The target is a member of the HIT (histidine triad) protein family. Its site is formed by two helical stretches, the loop between them and neighbouring loop and strand residues, which together present aromatic and aliphatic side chains among charged ones.

The target sequence is: MAASQFFIAETEKWLVNHRANSALPGYLIIASKTSANDLFDLPDDTLREIGPLLALSQAVLKQELGAPRVYIGRYGHVSGLAFHFHVIPIYDWVETLFWQDVRYRALGQFAEGEGETETDGAELTLFVWREFCERLQPPPIEGPTVPEAIELLRQTMHLSLQAI

The starting design, a helical minibinder of 77 residues, is: SKEKVLEAILRQLGDDEAAKERLRRFFERHVANNDEIFDLLIDLFGPDEDGNFRPDSDETAFARDVMFRRLRAGPSR

Modelled complex:
């Protein structure tokens, strides 16, 4: 089968794609090639690959795309899908947009808390999902486009996976 | 309507009257006269403008958990 336009890399047990509906460059989905849905149900050889793969993915996003921070999340609310991680590059310009958005500043007062002085990681994740993955017209990006990020990551991860 | 969305979210809070009151005050202060914040609330909690919830997804479920936890806990410090 021809590789998807979102394909980045694979190992024997895992597939690394750019998230198809993400306008945020470098947002990865790392999916197990098995049908198991829970981490503890994954075969041992599958589990042994994931630590190095997550570490490599984090390093590549930081080094090649300039993400000072990478969020890695497992959620699992949808049954029947292959186990997967979200690997999200958190660029400084994204965090700037988050802090400038008056709607999200109003949400900082949800439940009548004090005004926020530091970024809440859960709120920033919601901002990324709504503004870059669900919104029809996402905010302008800085740096490489999604296709450019995919190509850069294909080249970089291919070389690095051959070394491990 | 905004009223239908508010009622749908209030039903999810069950017997937690403190959380309900925090939600009502937030709605009055920030949502009643601001359609942009209302639209954001719909996206985060998941009900449509008629108060019906959209199908569960990882994003919707996570957003609901975060928002309800904040309402139930109150001030987050």
């Amino acid at each position: 089968m021809a590789a998807s336009q979102f394909f980045i890399a694979e190992t024997e047990k895992w597939l690394v794609n750019h998230r198809a509906n993400s306008a945020l460059p470098g947002y990865l989905i790392i999916a197990s090639k098995t049908s198991a849905n829970d981490l503890f149900d994954l075969p041992d050889d599958t589990l042994r690959e994931i630590g190095p793969l997550l570490a490599l993915s984090q390093a590549v996003l930081k080094q090649e795309l300039g993400a000072p921070r990478v969020y890695i999340g497992r959620y699992g609310h949808v049954s029947g899908l292959a186990f997967h991680f979200h690997v999200i590059p958190i660029y400084d310009w994204v965090e700037t947009l988050f802090w400038q958005d008056v709607r999200y500043r109003a949400l900082g007062q949800f439940a009548e808390g004090e005004g926020e002085t530091e970024t809440d990681g859960a709120e920033l994740t919601l901002f990324v999902w709504r503004e870059f993955c669900e919104r029809l017209q996402p905010p302008p990006i800085e740096g490489p486009t999604v296709p450019e990020a995919i190509e850069l990551l294909r080249q970089t991860m291919h070389l690095s996976l051959q070394a491990i | 309507s905004k009223e239908k969305v508010l009622e749908a979210i209030l039903r999810q809070l069950g017997d937690d009257e403190a959380a309900k009151e925090r939600l009502r005050r937030f709605f009055e202060r920030h949502v009643a006269n601001n359609d942009e914040i209302f639209d954001l609330l719909i996206d985060l909690f998941g009900p449509d403008e008629d108060g019906n919830f959209r199908p569960d997804s990882d994003e919707t479920a996570f957003a609901r958990d975060v928002m309800f936890r904040r309402l139930r806990a109150g001030p987050s410090r």

All structures and outcomes described here are computed predictions, not experimental measurements. Each variant is made from the best design so far, the incumbent, and compared with it. Replacements are always in the binder.

The first variant carries D58→T in helix 4, where the aspartate rests against target Y75 and hydrogen-bonds to the backbone of H77 and V78. Following this replacement, the binder is predicted to bind about as strongly as before, and the starting design remains the incumbent. Threonine keeps the Y75 contact without the hydrogen bonds, which suggests that those bonds contribute little.

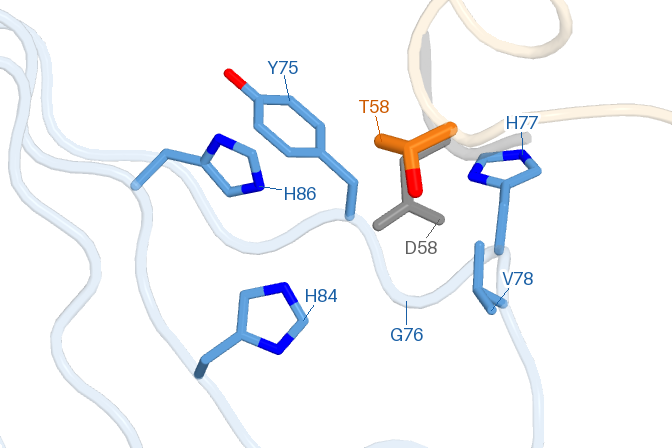
D58→T beside target Y75, H77 and V78, with the old side chain in gray, the new one in orange and target residues in blue. Throughout, dashed lines are the polar contacts of just the one model drawn; the text goes by what most predictions agree on, which may be fewer bonds.

L40→Q alters a helix 3 leucine that lies among target R103, Y104, L107 and R130. The replacement makes predicted binding far weaker and is discarded. No reliable pose emerges, so the explanation is an inference: a polar amide is probably costly to bury against the ring, leucine and arginine stems that surround this position.

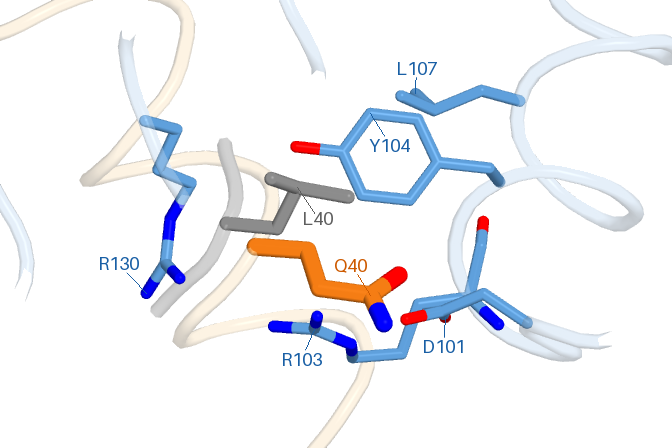
L40→Q laid onto the earlier design's pose, among target R103, Y104, L107 and R130.

Another variant combines L40→F with V66→F, R70→G and L71→M in helix 4. V66 touches target A122 and L126, R70 forms salt bridges with target E116 and E123, and L71 meets target F110. Binding is predicted to weaken relative to the incumbent, which stays. Both phenylalanines find contacts, F66 quite broadly, but G70 and M71 make no lasting ones. The lost salt bridges may outweigh the added packing, although no single replacement can be blamed.

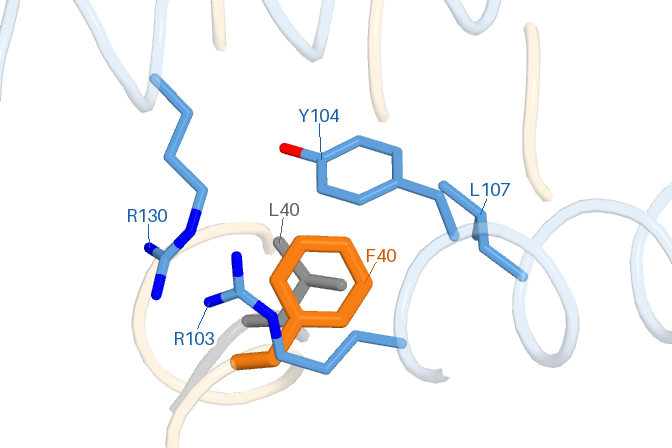
L40→F with target R103, Y104, L107 and R130.

D43→L and L44→A in helix 3 come together with A63→K in helix 4 and R77→A at the terminus. D43 pairs with target R130, L44 touches target L107 and L126, A63 also meets L126, and R77 only grazes target E114. With these replacements, the modelled hold on the target loosens greatly, and none is kept. The complex cannot be placed with confidence. One plausible cause is the removal of nonpolar packing from L126 while a long, charged side chain arrives beside it.

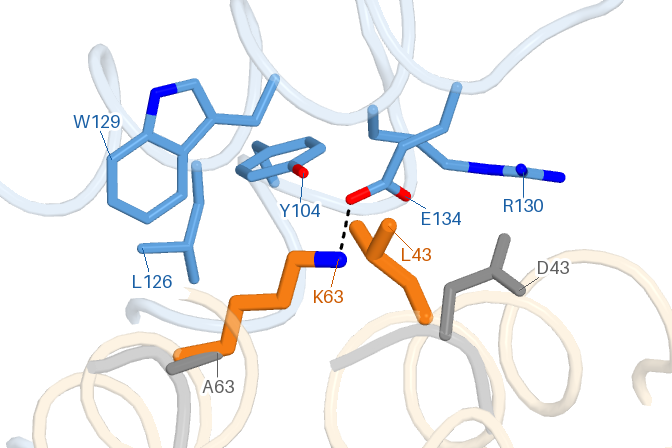
D43→L and A63→K with target Y104, L126, W129, R130 and E134.

H30→Y changes a helix 2 histidine that leans on target Q109. Following the replacement, computed binding is essentially unaltered, and the incumbent stands. The larger ring reaches target A106 as well as Q109, but the extra contact appears to be worth little by itself.

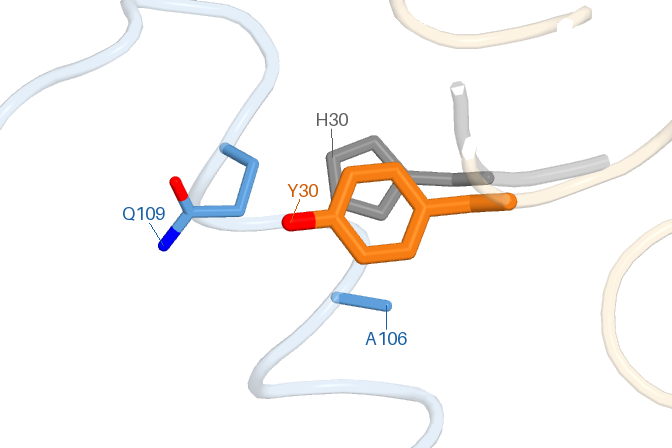
H30→Y beside target A106 and Q109.

H30→Y then returns with D43→A, P55→K and D58→E. The loop residue P55 has no persistent contact, while D43 has its salt bridge to target R130 and D58 its bonds to the target backbone. Following these replacements, the binder is predicted to bind more strongly, and all four pass into a new incumbent.

E58, longer than aspartate by one methylene group, hydrogen-bonds to target H84 and H86 and the backbone of G76. A43 still touches R130, and K55 stays free. The reach of glutamate is an attractive explanation, since H30→Y alone is neutral, but no variant isolates it.

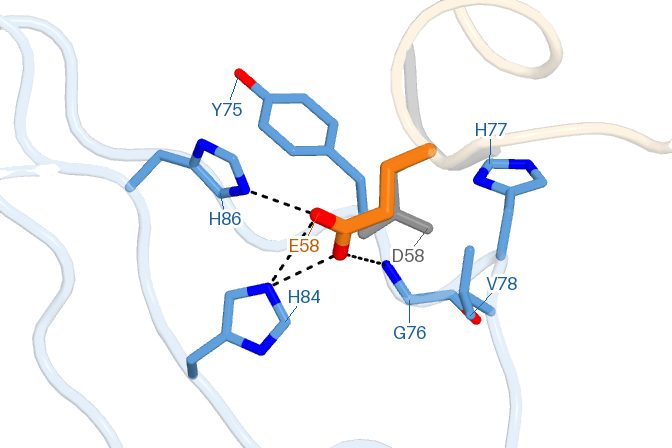
D58→E with target G76, V78, H84 and H86.

Y30→F removes the hydroxyl from the ring now lying against target A106 and Q109. This makes predicted binding no different to speak of, so tyrosine is retained. Phenylalanine touches the same residues, implying that the ring supplies the contact and the hydroxyl is dispensable.

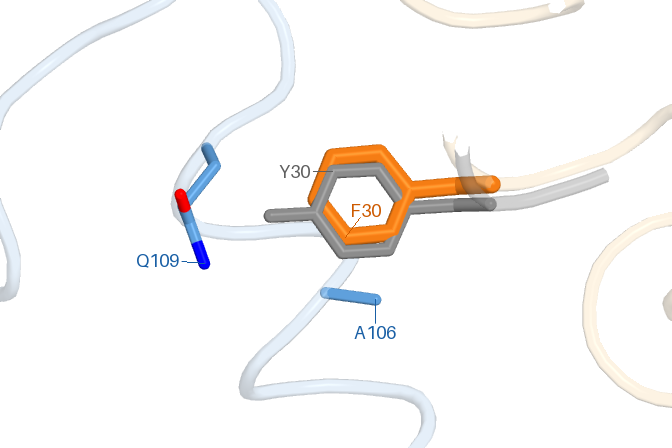
Y30→F beside target A106 and Q109.

E59→M replaces a helix 4 glutamate that pairs with target R19 and rests on W129. The prediction is improved binding relative to the incumbent, and the variant takes its place. Methionine gives up the salt bridge and lies along target W129, R130 and E134, while binder L44 gains contact with R130 and binder F62 with target T125. A flexible nonpolar chain probably covers the tryptophan and adjacent side-chain stems better than a carboxylate, which prefers to stay hydrated.

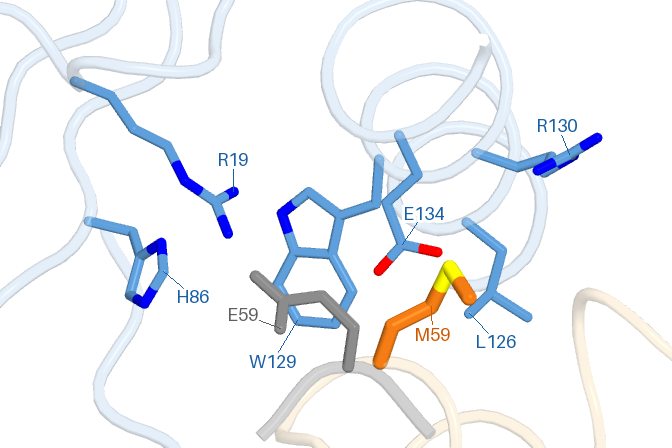
E59→M with target R19, W129, R130 and E134.

R22→I, E36→K, A61→Q and R70→E span helices 2 to 4. R22 brushes target A111 and E112, E36 touches target R103, A61 meets target H77, and R70 now pairs with target D120 and E123. With this set, the predicted hold loosens sharply, and the incumbent stays. The pose shifts, I22 and Q61 lack stable partners, and K36 meets target V102. E70 sits near the acids that arginine had engaged, so repulsion is a likely contributor.

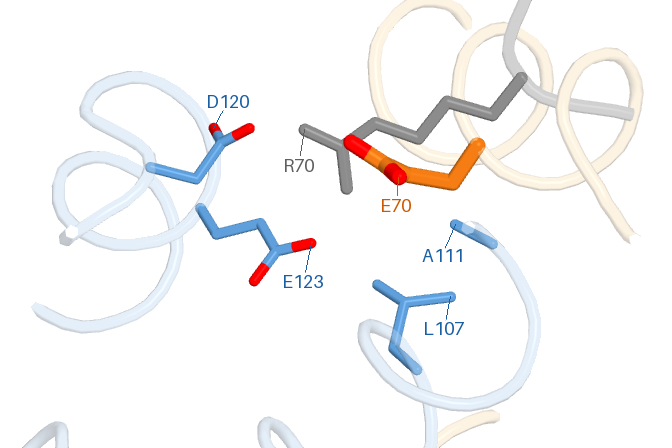
R70→E with target L107, A111, D120 and E123.

R22→A and F62→L are combined with P75→I and R77→I in the binder's tail. F62, in helix 4, nestles among target Y75, A122, T125, L126 and W129. P75 touches target E112, whereas the two arginines make little or no contact. Following these replacements, computed binding is greatly reduced, and the variant is dropped. In a shifted pose, L62 no longer reaches Y75 or A122, A22 skims target F110, and I77 takes over from position 75 at E112. Leucine may underfill the aromatic ring's space, though losing the proline may also matter.

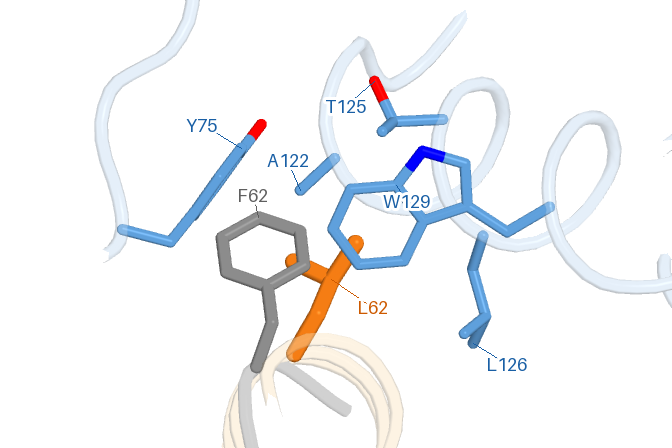
F62→L among target Y75, A122, T125, L126 and W129.

P75→G changes only the tail proline that lies against target E112. Following this replacement, the binder is expected to bind more weakly, so proline stays. Glycine makes no lasting contact. Exchanging the most constrained residue for the most flexible probably leaves the tail less able to settle on the target loop.

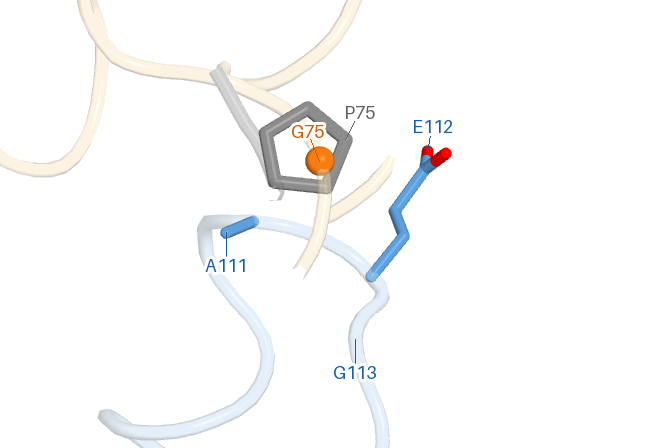
P75→G beside target A111, E112 and G113.

R22→H, L41→M, G74→A and R77→A involve residues with slight contacts or none. L41, in helix 3, grazes target L107 and F110, and G74, in the tail, grazes target A111. The set makes no appreciable difference to predicted binding and is not adopted. M41 settles against F110 and A74 against A111, while H22 and A77 are unengaged. These peripheral positions seem tolerant, unless small effects cancel.

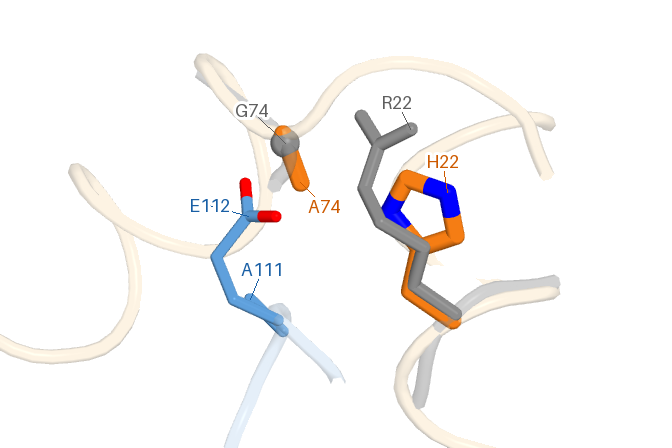
R22→H and G74→A near target A111 and E112.

P75→L puts a larger nonpolar side chain in place of the proline at target E112. Predicted binding is weakened relative to the incumbent, which is kept. Leucine loses that contact and only brushes target A111. Since glycine also falls short, the shape or backbone restraint of proline probably matters more than bulk.

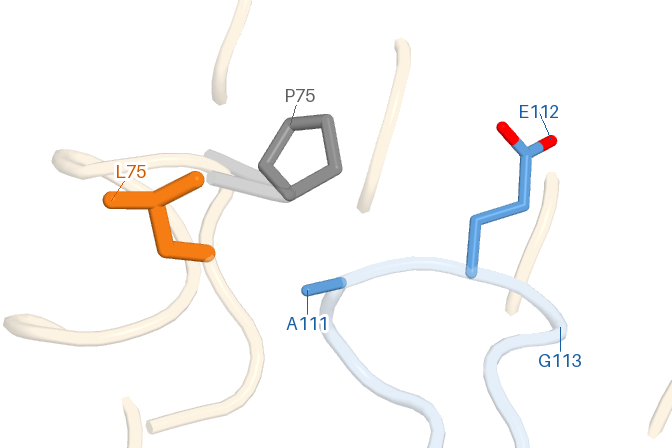
P75→L beside target A111, E112 and G113.

L23→V, R25→A and F26→V in helix 2 accompany L71→I. Both leucines touch target F110, R25 pairs with target E112, and F26 covers target A106, L107 and F110. With these replacements, the computed hold loosens, and the incumbent remains. V23, V26 and I71 all still reach F110, but V26 trades A106 and L107 for target Q109, and A25 cannot form the salt bridge. Thinner packing and the missing charge pair may share responsibility.

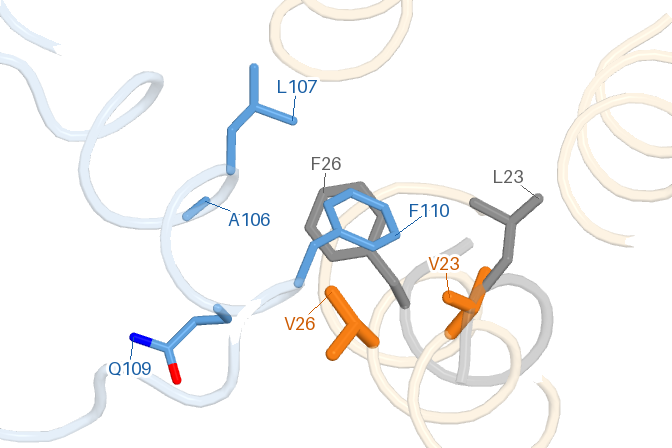
F26→V and L23→V with target A106, L107, Q109 and F110.

L23→Q alone places an amide where leucine meets target F110. Following the replacement, modelled binding is much reduced, and leucine is retained. Q23 has no stable contact, the pose shifts, and binder R25 and F26 lose target E112 and L107 respectively. The leucine probably helps to seat helix 2, a role for which a polar side chain is poorly suited.

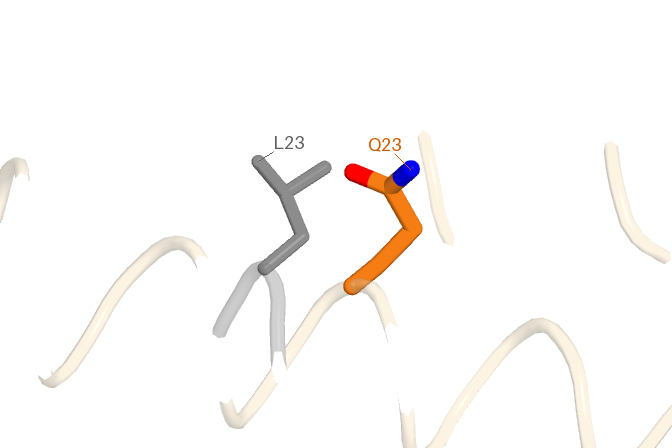
L23→Q with the old binder laid onto the new pose and no target residue near enough to draw.

F53→Y adds a hydroxyl to a binder loop residue that has no persistent target contact. Following this replacement, the binder is predicted to bind more strongly, and the variant becomes the incumbent. Y53 does not engage the target either. Elsewhere there are small rearrangements, with binder M67 gaining contact with target L107 as binder L40 loses it, but the contacts do not explain the gain.

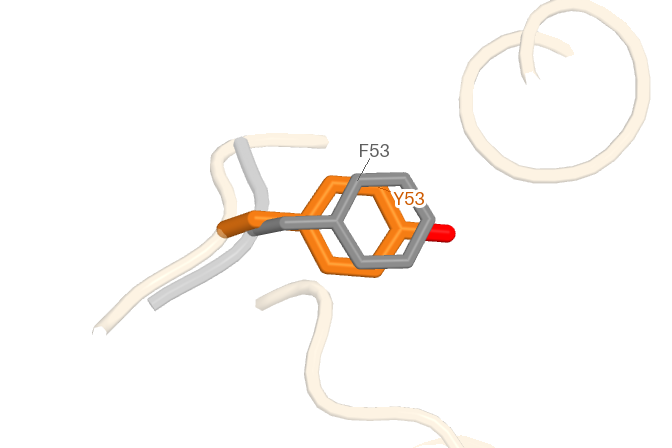
F53→Y, with no target residue near enough to draw.

Y30→G is combined with I37→W, L41→M and L44→F in helix 3. Y30 lies on target A106 and Q109, I37 on target R103 and A106, and L44 on target L126, while L41 skims target L107 and F110. The combination makes predicted binding far weaker and is rejected. No dependable pose is found. Glycine may destabilize helix 2 and the large rings may crowd the interface, but these effects cannot be separated.

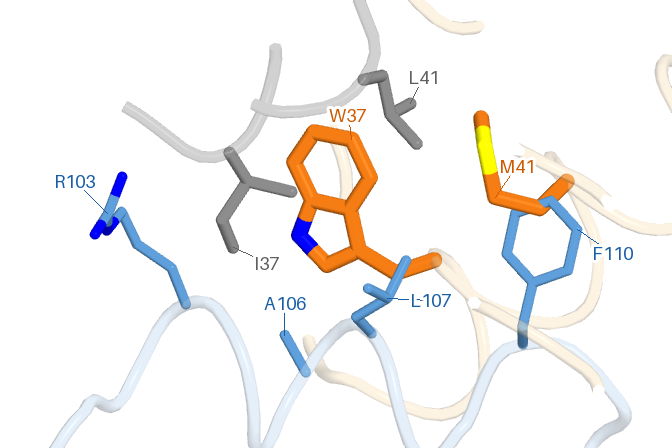
I37→W and L41→M laid onto the earlier design's pose, with target R103, A106, L107 and F110.

The best design overall carries H30→Y, D43→A, F53→Y, P55→K, D58→E and E59→M. It is predicted to bind far better than the starting design, with a confidently modelled interface.

Its sequence is: SKEKVLEAILRQLGDDEAAKERLRRFFERYVANNDEIFDLLIALFGPDEDGNYRKDSEMTAFARDVMFRRLRAGPSR

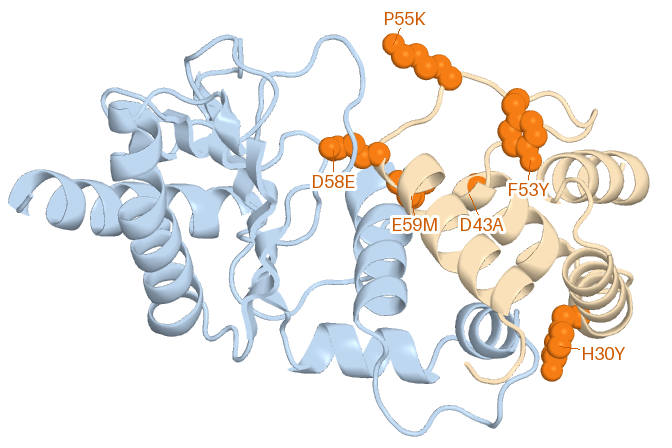
The whole final complex, with the target in pale blue, the binder in pale orange and side chains that differ from the start as orange spheres.

Against this target, the predictions favor a closely fitted nonpolar face built from three helices. Binder L23, F26, F45, M67 and L71 gather around target F110, and binder I37 and L40 cover target R103, Y104 and A106. On the target's other helical stretch, binder L44, F62, A63 and V66 meet the surface from A122 to W129. The evidence for nonpolar side chains is clearest at binder positions 23 and 40, where glutamine alone is very costly, and at 59, where methionine outperforms a salt-bridging glutamate. The case for aromatic rings at 26 and 62 rests on combined replacements.

Around that face, the favored design has E58 reaching target H84 and H86, R70 paired with target D120 and E123, and R25 paired with target E112, although none of these is tested in isolation. The predictions also prefer proline at binder position 75 and, for reasons unclear, tyrosine at 53, while position 30 accepts histidine, tyrosine or phenylalanine. They argue against polar residues at 23 and 40 and against replacing the tail proline. More tentatively, they disfavor an acid at 70 and the shrinking or enlarging of several central side chains at once.